Fitting a minibinder to a Weissella DNA repair protein

How do you cover a surface where oily and polar side chains lie side by side? This site on a DNA repair protein from Weissella mixes leucines, methionines and aromatic rings with serines and charged groups, mostly on helices. A binder has to shield the greasy parts from water without leaving buried polar groups unpartnered. Every structure and binding change here comes from computation, and none has been measured.

The target sequence: MKTLDVRGLYEQLYNQMGPQRWWPAERWMETIVGSILIQNASAKTIDPVIEKVGRETGFDPQVLIGLSQEELEQLIFEAGLYRSKAKYLRASLEFFGQYDFDLAPLQALETAELRKRIRAVNGIGNETADVWLVYIFGRAQFIADSYSRRLMNFLGGPEKLTYEKV

The starting binder, 83 residues with five helices: SFGLFIAIFILSAILMLVVSPEEAEELRELMRKLTSPEDLKKLMEKQAELISEHPDKVREIYEKIKDNPEFPEAKEFLDKILN

Predicted structure:
Amino acid sequence: MKTLDVRGLYEQLYNQMGPQRWWPAERWMETIVGSILIQNASAKTIDPVIEKVGRETGFDPQVLIGLSQEELEQLIFEAGLYRSKAKYLRASLEFFGQYDFDLAPLQALETAELRKRIRAVNGIGNETADVWLVYIFGRAQFIADSYSRRLMNFLGGPEKLTYEKV
Amino acid sequence: SFGLFIAIFILSAILMLVVSPEEAEELRELMRKLTSPEDLKKLMEKQAELISEHPDKVREIYEKIKDNPEFPEAKEFLDKILN
Repeated sequence: MKTLDVRGLYEQLYNQMGPQRWWPAERWMETIVGSILIQNASAKTIDPVIEKVGRETGFDPQVLIGLSQEELEQLIFEAGLYRSKAKYLRASLEFFGQYDFDLAPLQALETAELRKRIRAVNGIGNETADVWLVYIFGRAQFIADSYSRRLMNFLGGPEKLTYEKV
Repeated sequence: SFGLFIAIFILSAILMLVVSPEEAEELRELMRKLTSPEDLKKLMEKQAELISEHPDKVREIYEKIKDNPEFPEAKEFLDKILN
């Protein structure tokens, strides 16, 4: 595809993401919920469920952590795999609850240590952890460096793993 | 969509292998300062510019990685940008 309407494509992609209110400090609980619900699902399926959660809880951490496990399952039922996703959501709420839902102590951590703690949360894999690091904690450069290292490793073989990344 | 954000970082990684060291550092600065939708728009505009300057090299690298399961579910978006 040599003659792509790059500006038109980026405008469409930007409107799907750029005006969204998922940037860190303002809507981080919505990002937590959405990143779990999207696992093994499509945005088309999950968007109405995210809207339902917003209507019923305001994405208020105190409302969410106060729900029983059965109530969490019913809240997200339409997302599919709701028993697993409710367990993951519970684990995530407990994790952030250890910090009283205050991101500052987590934000103060070095990115590698932060990632390690996030990855230890039940149901939070590599991709979801990277989403949290970028959208919630503003660690876009670390994530970009990680993909650059993996790309160089794949293209250049193991011996190129020893150089420092920029 | 989370896939788009991941696609943007994979695309930046590809571009860093294609462009000059000065251009690669410019991309890193844009990513380092990414704190708003306007910052994202600036990054995406720079990526489009660099892709337009090096379309065959960028596409060649993408073709090598697009079906590799080590790279995340950003394929749908990268196919739209690069194919």

Each candidate adds substitutions to the best design so far, initially this starting binder. Substitutions always refer to binder residues, and their contact partners belong to the target.

The first candidate is F2H/A13K/K80E. In binder helix 1, F2 lies among target W22, I38, V131 and Y135, and A13 meets Y147 and S148; in helix 5, K80 touches target L9. What outcome would you anticipate? A large predicted decline, with no reliable binding pose. Histidine among oily groups or lysine in alanine's small space could each be responsible.

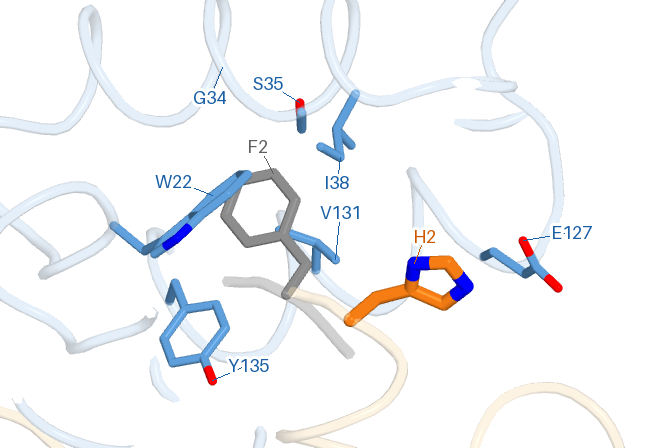
F2H near target W22, I38, V131 and Y135, with the old side chain gray, the new one orange and target residues blue. These views use one predicted model apiece and draw its polar contacts as dashes; the discussion ignores those that don't recur across predictions.

In F5M/L34Q/R59Q, binder F5 starts against target M17, W23 and Y135, loop residue L34 against W23 and A140, and R59 just grazing M1. What does this do to the strength of the complex? Nothing notable is predicted. The pose shifts: M5 keeps only Y135, Q34 has no lasting partner, and Q59 rests on M1. New contacts from binder A13 and M16 to target A144 may offset the losses.

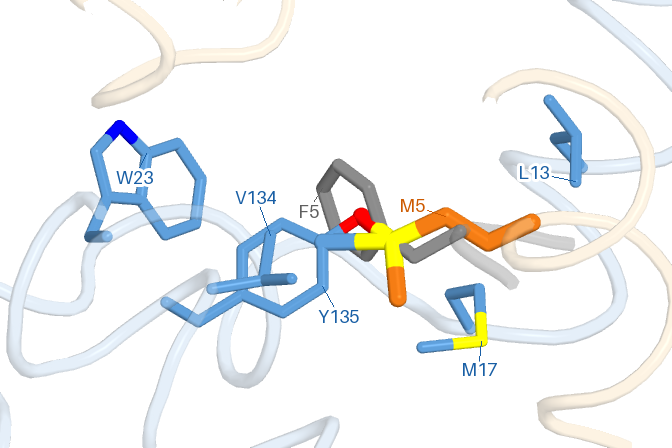
F5M beside target M17, W23 and Y135.

S1E/K80Y replaces the binder's first residue, which brushes target Y135, and the lysine lying on target L9. Is it expected to enhance or reduce affinity? Neither. Y80 keeps L9 and hydrogen-bonds to target Q12, while E1 finds no regular partner. Binder P37 loses its backbone hydrogen bond to target Y14, so gains and losses may cancel.

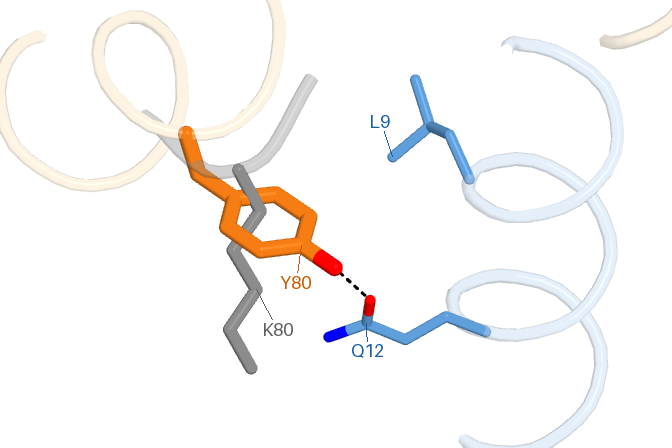
K80Y with target L9 and Q12.

I14A/R28M/M44L spans the first three binder helices, where I14 touches target L151, R28 skims D145, and M44 leans on Y10. Would it strengthen the grip? No, the predicted grip weakens, and no dependable pose emerges. Trimming isoleucine to alanine probably removes useful oily surface, although the other substitutions could contribute.

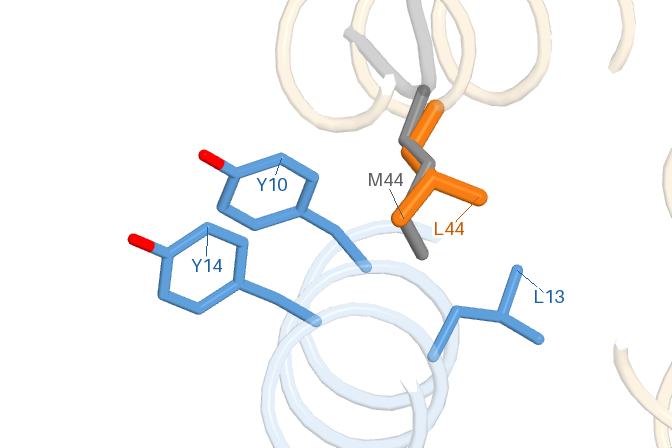
M44L beside target Y10, L13 and Y14.

I6W/A13Q enlarges two helix 1 residues that both touch target Y147, with A13 also meeting S148. Does it make the binder stickier? No, it is modelled as less sticky, and its placement becomes uncertain. Extra bulk on this face may hold the helix away from the target.

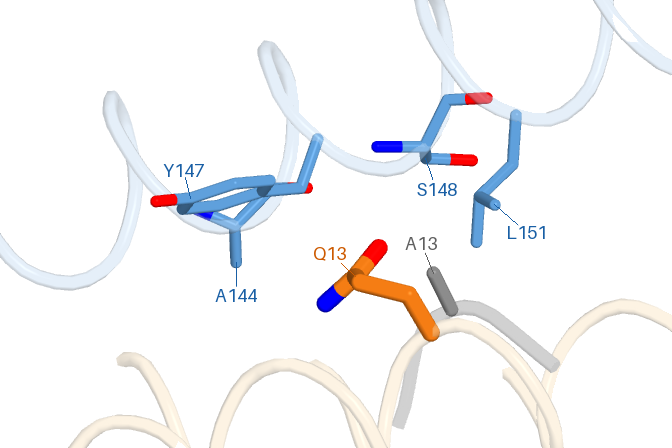
A13Q among target A144, Y147, S148 and L151.

In L4T/E38Y/L40T, binder L4 starts on target L13 and M17, while E38 and L40 in helix 3 only graze Y14 and G18. Is predicted binding tighter or looser? Much looser, with no trustworthy pose. Threonine offers less oily surface than leucine, which could cost packing against the target or within the binder.

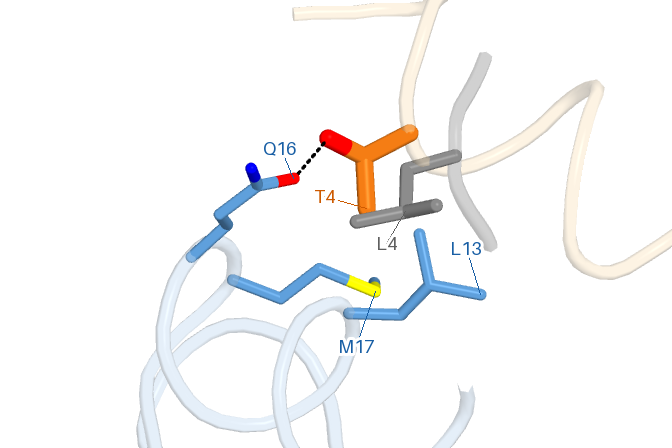
L4T near target L13, Q16 and M17.

F5R/T35K puts positive charges in place of the ring lying on target M17, W23 and Y135 and a loop threonine that brushes W23. What would you expect for binding? A large predicted improvement, making this the best design so far. R5 still touches M17 and Y135 and adds a hydrogen bond involving backbone with Y135, while K35 only brushes W23. The pose shifts, bringing binder I6 onto target D130 and V131, and M16 onto A144. Arginine's greasy stem and polar tip plausibly suit this spot, though it is never tested apart from T35K.

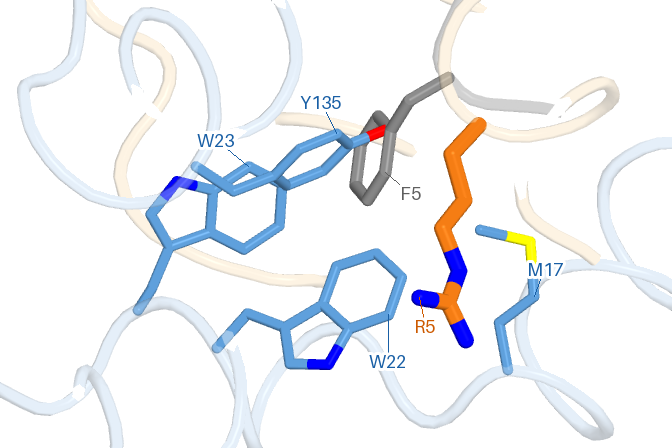
F5R with target M17, W22, W23 and Y135.

With F5R/T35K carried forward, binder L40 now touches target W23, A48 touches V6, and K80 has no lasting partner. What does L40Q/A48L/K80I do to the complex? It is predicted to weaken it. Q40 hydrogen-bonds to W23, L48 reaches V6 and L9, and I80 meets Q12 and L13. However, the pose moves, and binder L4 and R5 leave target L13 and M17. The new contacts seem to come at the expense of better ones.

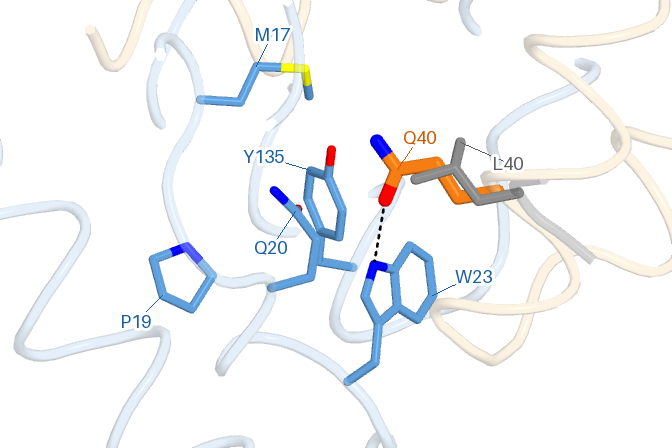
L40Q near target P19, Q20 and W23.

F9Y/A13L/F71E alters binder F9, which sits on target V134 and A140, A13 on Y147 and S148, and loop residue F71 on R150 and L151. Should affinity rise or fall? It is expected to fall sharply, and no convincing pose remains. A hydroxyl facing oily groups, crowding at position 13 and a lost ring are all plausible causes.

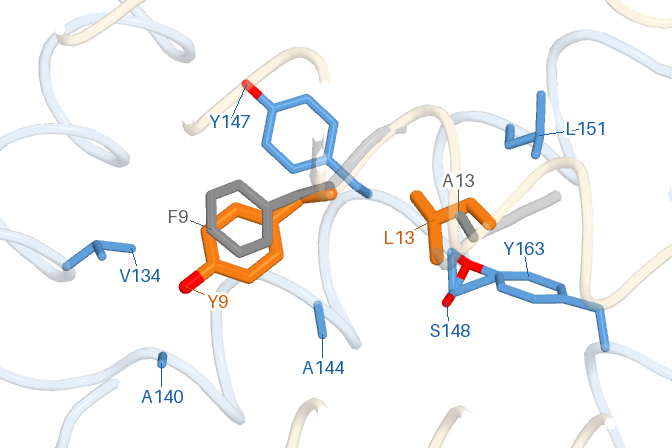
F9Y and A13L with target V134, A140, Y147 and S148.

F2M/M31L trades one hydrophobic residue for another twice. Binder F2 contacts target I38, E127, T128 and V131, and M31 in helix 2 covers A140, Q141 and A144. Would the grip strengthen? No, predicted binding stays roughly where it was. Both replacements keep those partners, and M2 adds target S35. These positions appear to accept more than one greasy shape.

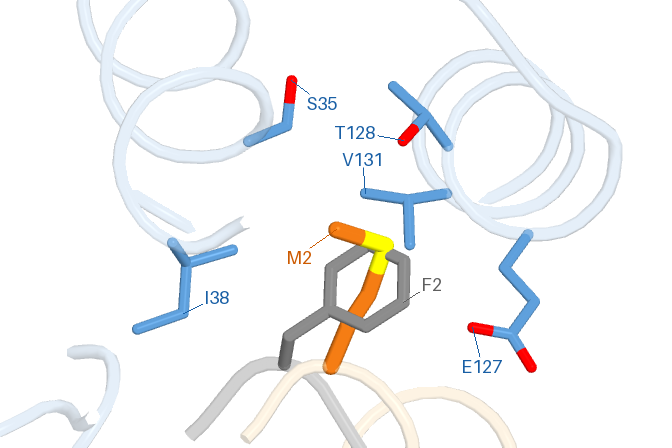
F2M among target S35, I38, E127 and V131.

R5L/A48L replaces the arginine on target M17 and Y135 and the helix 3 alanine on V6. Is this binder stickier? No, it is predicted to be less sticky. L5 touches V134 and Y135 but loses M17 and the hydrogen bond, while L48 spreads across V6, R7 and Y10. As the pose shifts, binder I6 leaves target V131 and M16 leaves A144. This fits a role for arginine, but A48L also appeared in an earlier weakened candidate and may share the blame.

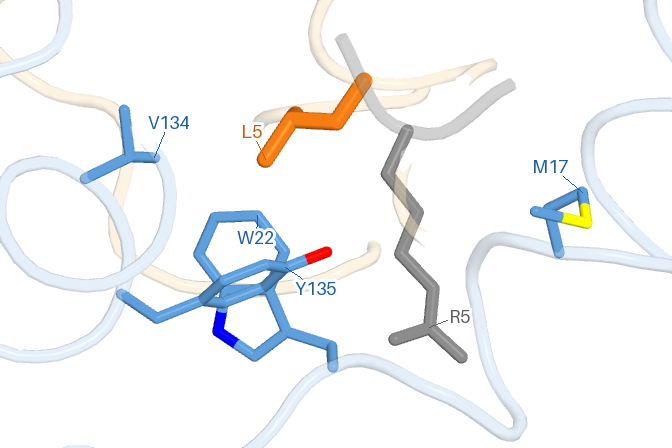
R5L beside target M17, V134 and Y135.

In L34E/E73F/L82A, binder L34 starts on target W23, E73 in helix 5 sits near the like-charged E127, and L82 has no regular partner. Tighter or looser? Far looser, by prediction. F73 removes the repulsion and lies against E127, but E34 leaves W23 and hardly reaches W22. The binder shifts, and its R5 comes off target M17. Any electrostatic relief is apparently outweighed by the disturbed fit.

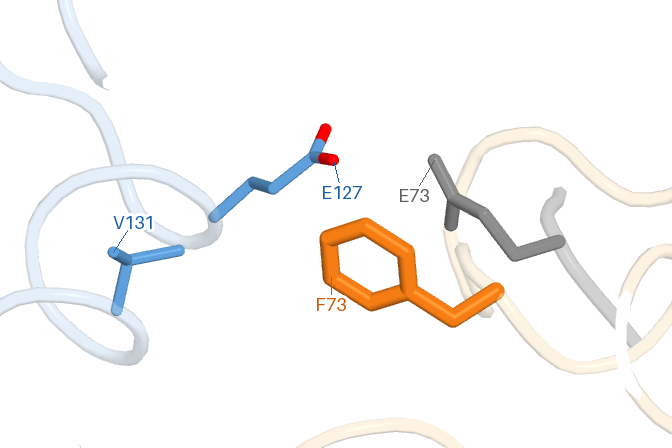
E73F next to target E127 and V131.

S36I/K64W changes a binder loop serine that skims target W23 and a helix 4 lysine resting on L155. How would you expect binding to respond? With a steep predicted decline and no credible pose. Tryptophan may be too bulky here, or isoleucine may disturb the start of helix 3, where serine often serves as a cap.

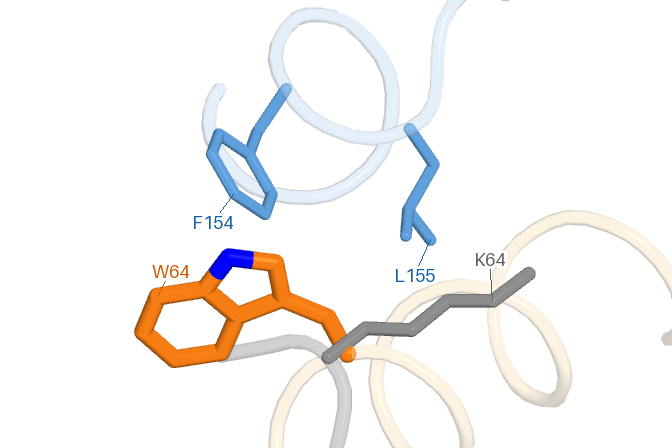
K64W laid onto the earlier design's pose, beside target F154 and L155.

P55E/L82S replaces a helix 4 proline touching target M1 and a leucine with no lasting target contact. What happens to the strength of the complex? It drops greatly in the prediction, and the binder finds no clear placement. Such sparse contacts do not explain the loss, which might arise within the binder's own fold.

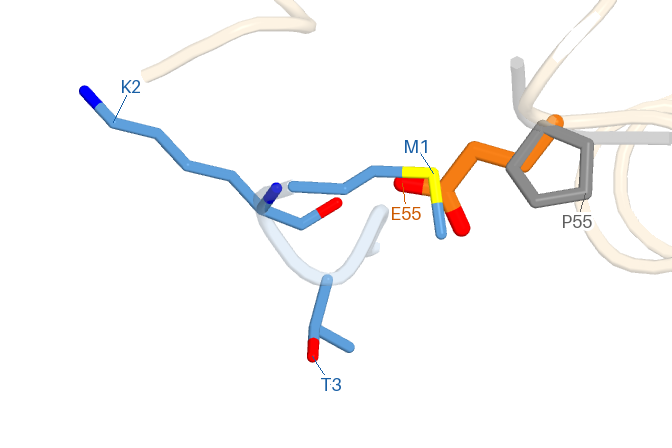
P55E laid onto the earlier design's pose, near target M1, K2 and T3.

L4I/M16V changes two helix 1 residues that lie against target L13 and A144, respectively. Is it expected to enhance or reduce affinity? To reduce it. In a shifted pose, I4 moves to target M17, which binder R5 loses, and V16 gives up A144 and only brushes S148. Both new side chains branch close to the backbone, so shape and reach may matter as much as greasiness.

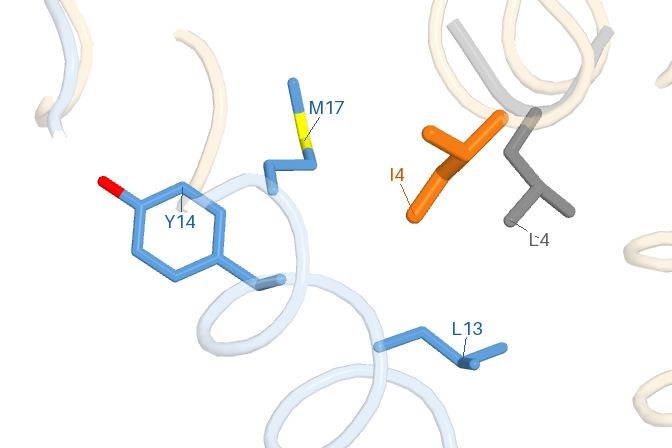
L4I with target L13, Y14 and M17.

In L4Q/L34R/Q47L, binder L4 starts on target L13 and L34 on W23, while Q47 has no regular partner. Would this firm up the grip? No, the modelled grip is much weaker. The pose shifts, leaving Q4 grazing Q16 and M17, R34 on W22, and L47 just reaching L13. Binder R5 again loses target M17. Giving up both leucine contacts is a likely cost, though L34Q was tolerated in an earlier combination.

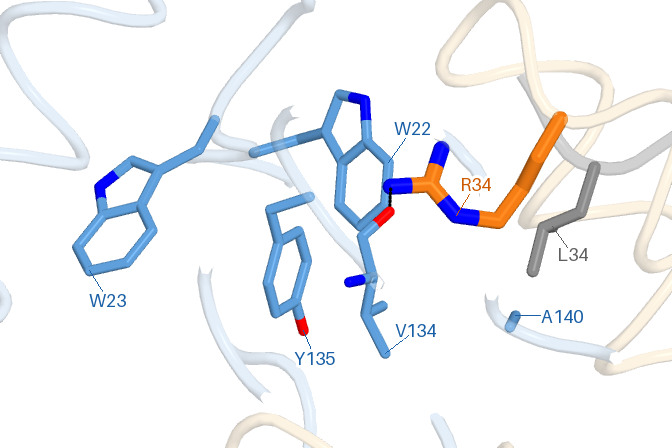
L34R near target W22, W23 and Y135.

A13L/R28Q/L82Y alters the binder alanine facing target Y147 and S148, an arginine that now touches Q141 and forms a salt bridge with D145, and the unpartnered L82. Does the binder get stickier? No, it is predicted to be far less sticky, without a reliable pose. Every candidate enlarging A13 has lost its pose, which suggests a tight space, although the missing salt bridge could also matter.

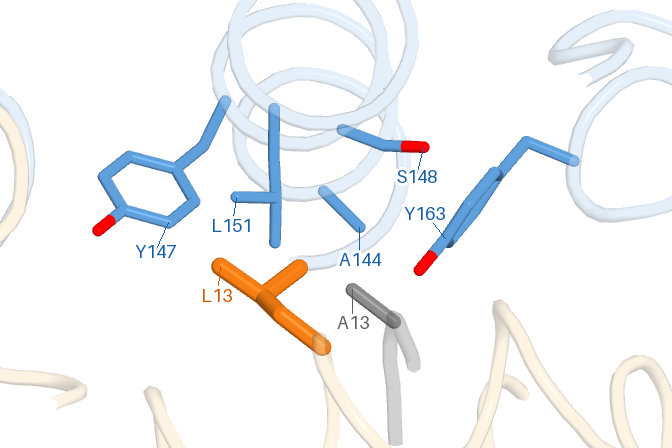
A13L among target A144, Y147, S148 and L151.

L17V/F77I/I81V shrinks three binder side chains. L17 in helix 1 touches target L151; in helix 5, F77 skims L9 and I81 rests on target L4 and L9. Tighter or looser? Tighter in the prediction, so this becomes the best design so far. V17 nestles among target S148, L151, M152 and L161, while I77 has no lasting contact and V81 only brushes its former partners. Binder A13 gains target A144, and I14 gains L151. Smaller side chains may let helix 1 settle closer, though no substitution is tested alone.

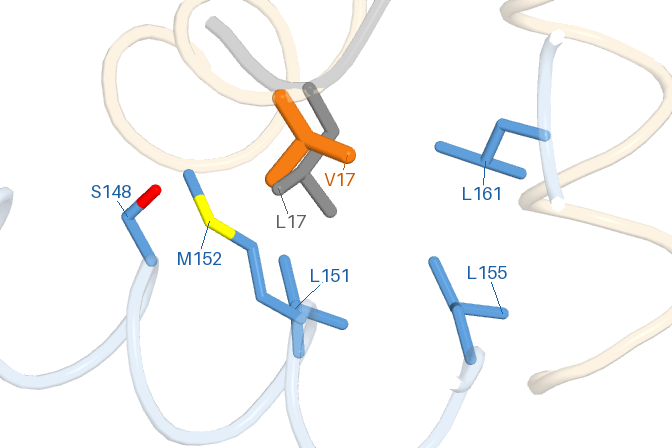
L17V among target S148, L151, M152 and L161.

That candidate is the best overall. It carries F5R/T35K/L17V/F77I/I81V and is predicted to bind far better than the starting binder, with a confidently modelled interface.

The final sequence: SFGLRIAIFILSAILMVVVSPEEAEELRELMRKLKSPEDLKKLMEKQAELISEHPDKVREIYEKIKDNPEFPEAKEILDKVLN

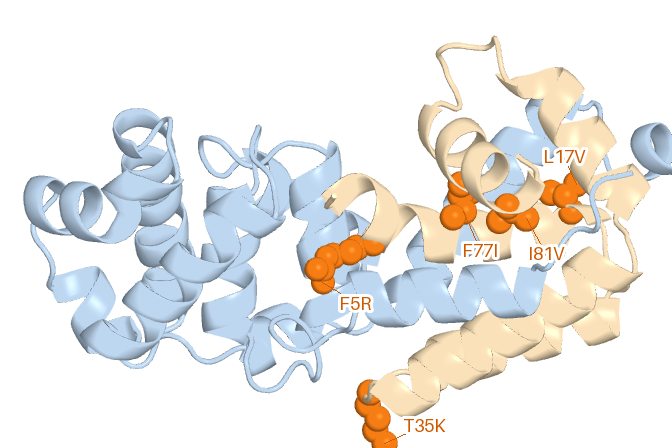
The final complex, with the target pale blue, the binder pale orange and side chains that differ from the start as orange spheres.

The predictions favor a closely fitted, mostly hydrophobic binder helix 1. That means phenylalanine or methionine at position 2 for target I38 and V131, leucine at 4 for L13, and arginine at 5 for M17 and Y135. Further along, they favor F9 against target V134 and A140, a small alanine at 13 against Y147 and S148, M16 on A144, and compact valine at 17 beside L151 and M152.

Around that helix, the favored design keeps R28 paired with target D145, R32 hydrogen-bonded to Q141, methionine or leucine at 31 over A140 and A144, L34 on W23, and F71 against Y147, L151 and F154. The predictions discourage enlarging binder A13 or A48, replacing L4 or L82, putting a charge at 34, and adding peripheral contacts that pull R5 off target M17. Because the substitutions always come in groups, these preferences remain inferences about individual positions.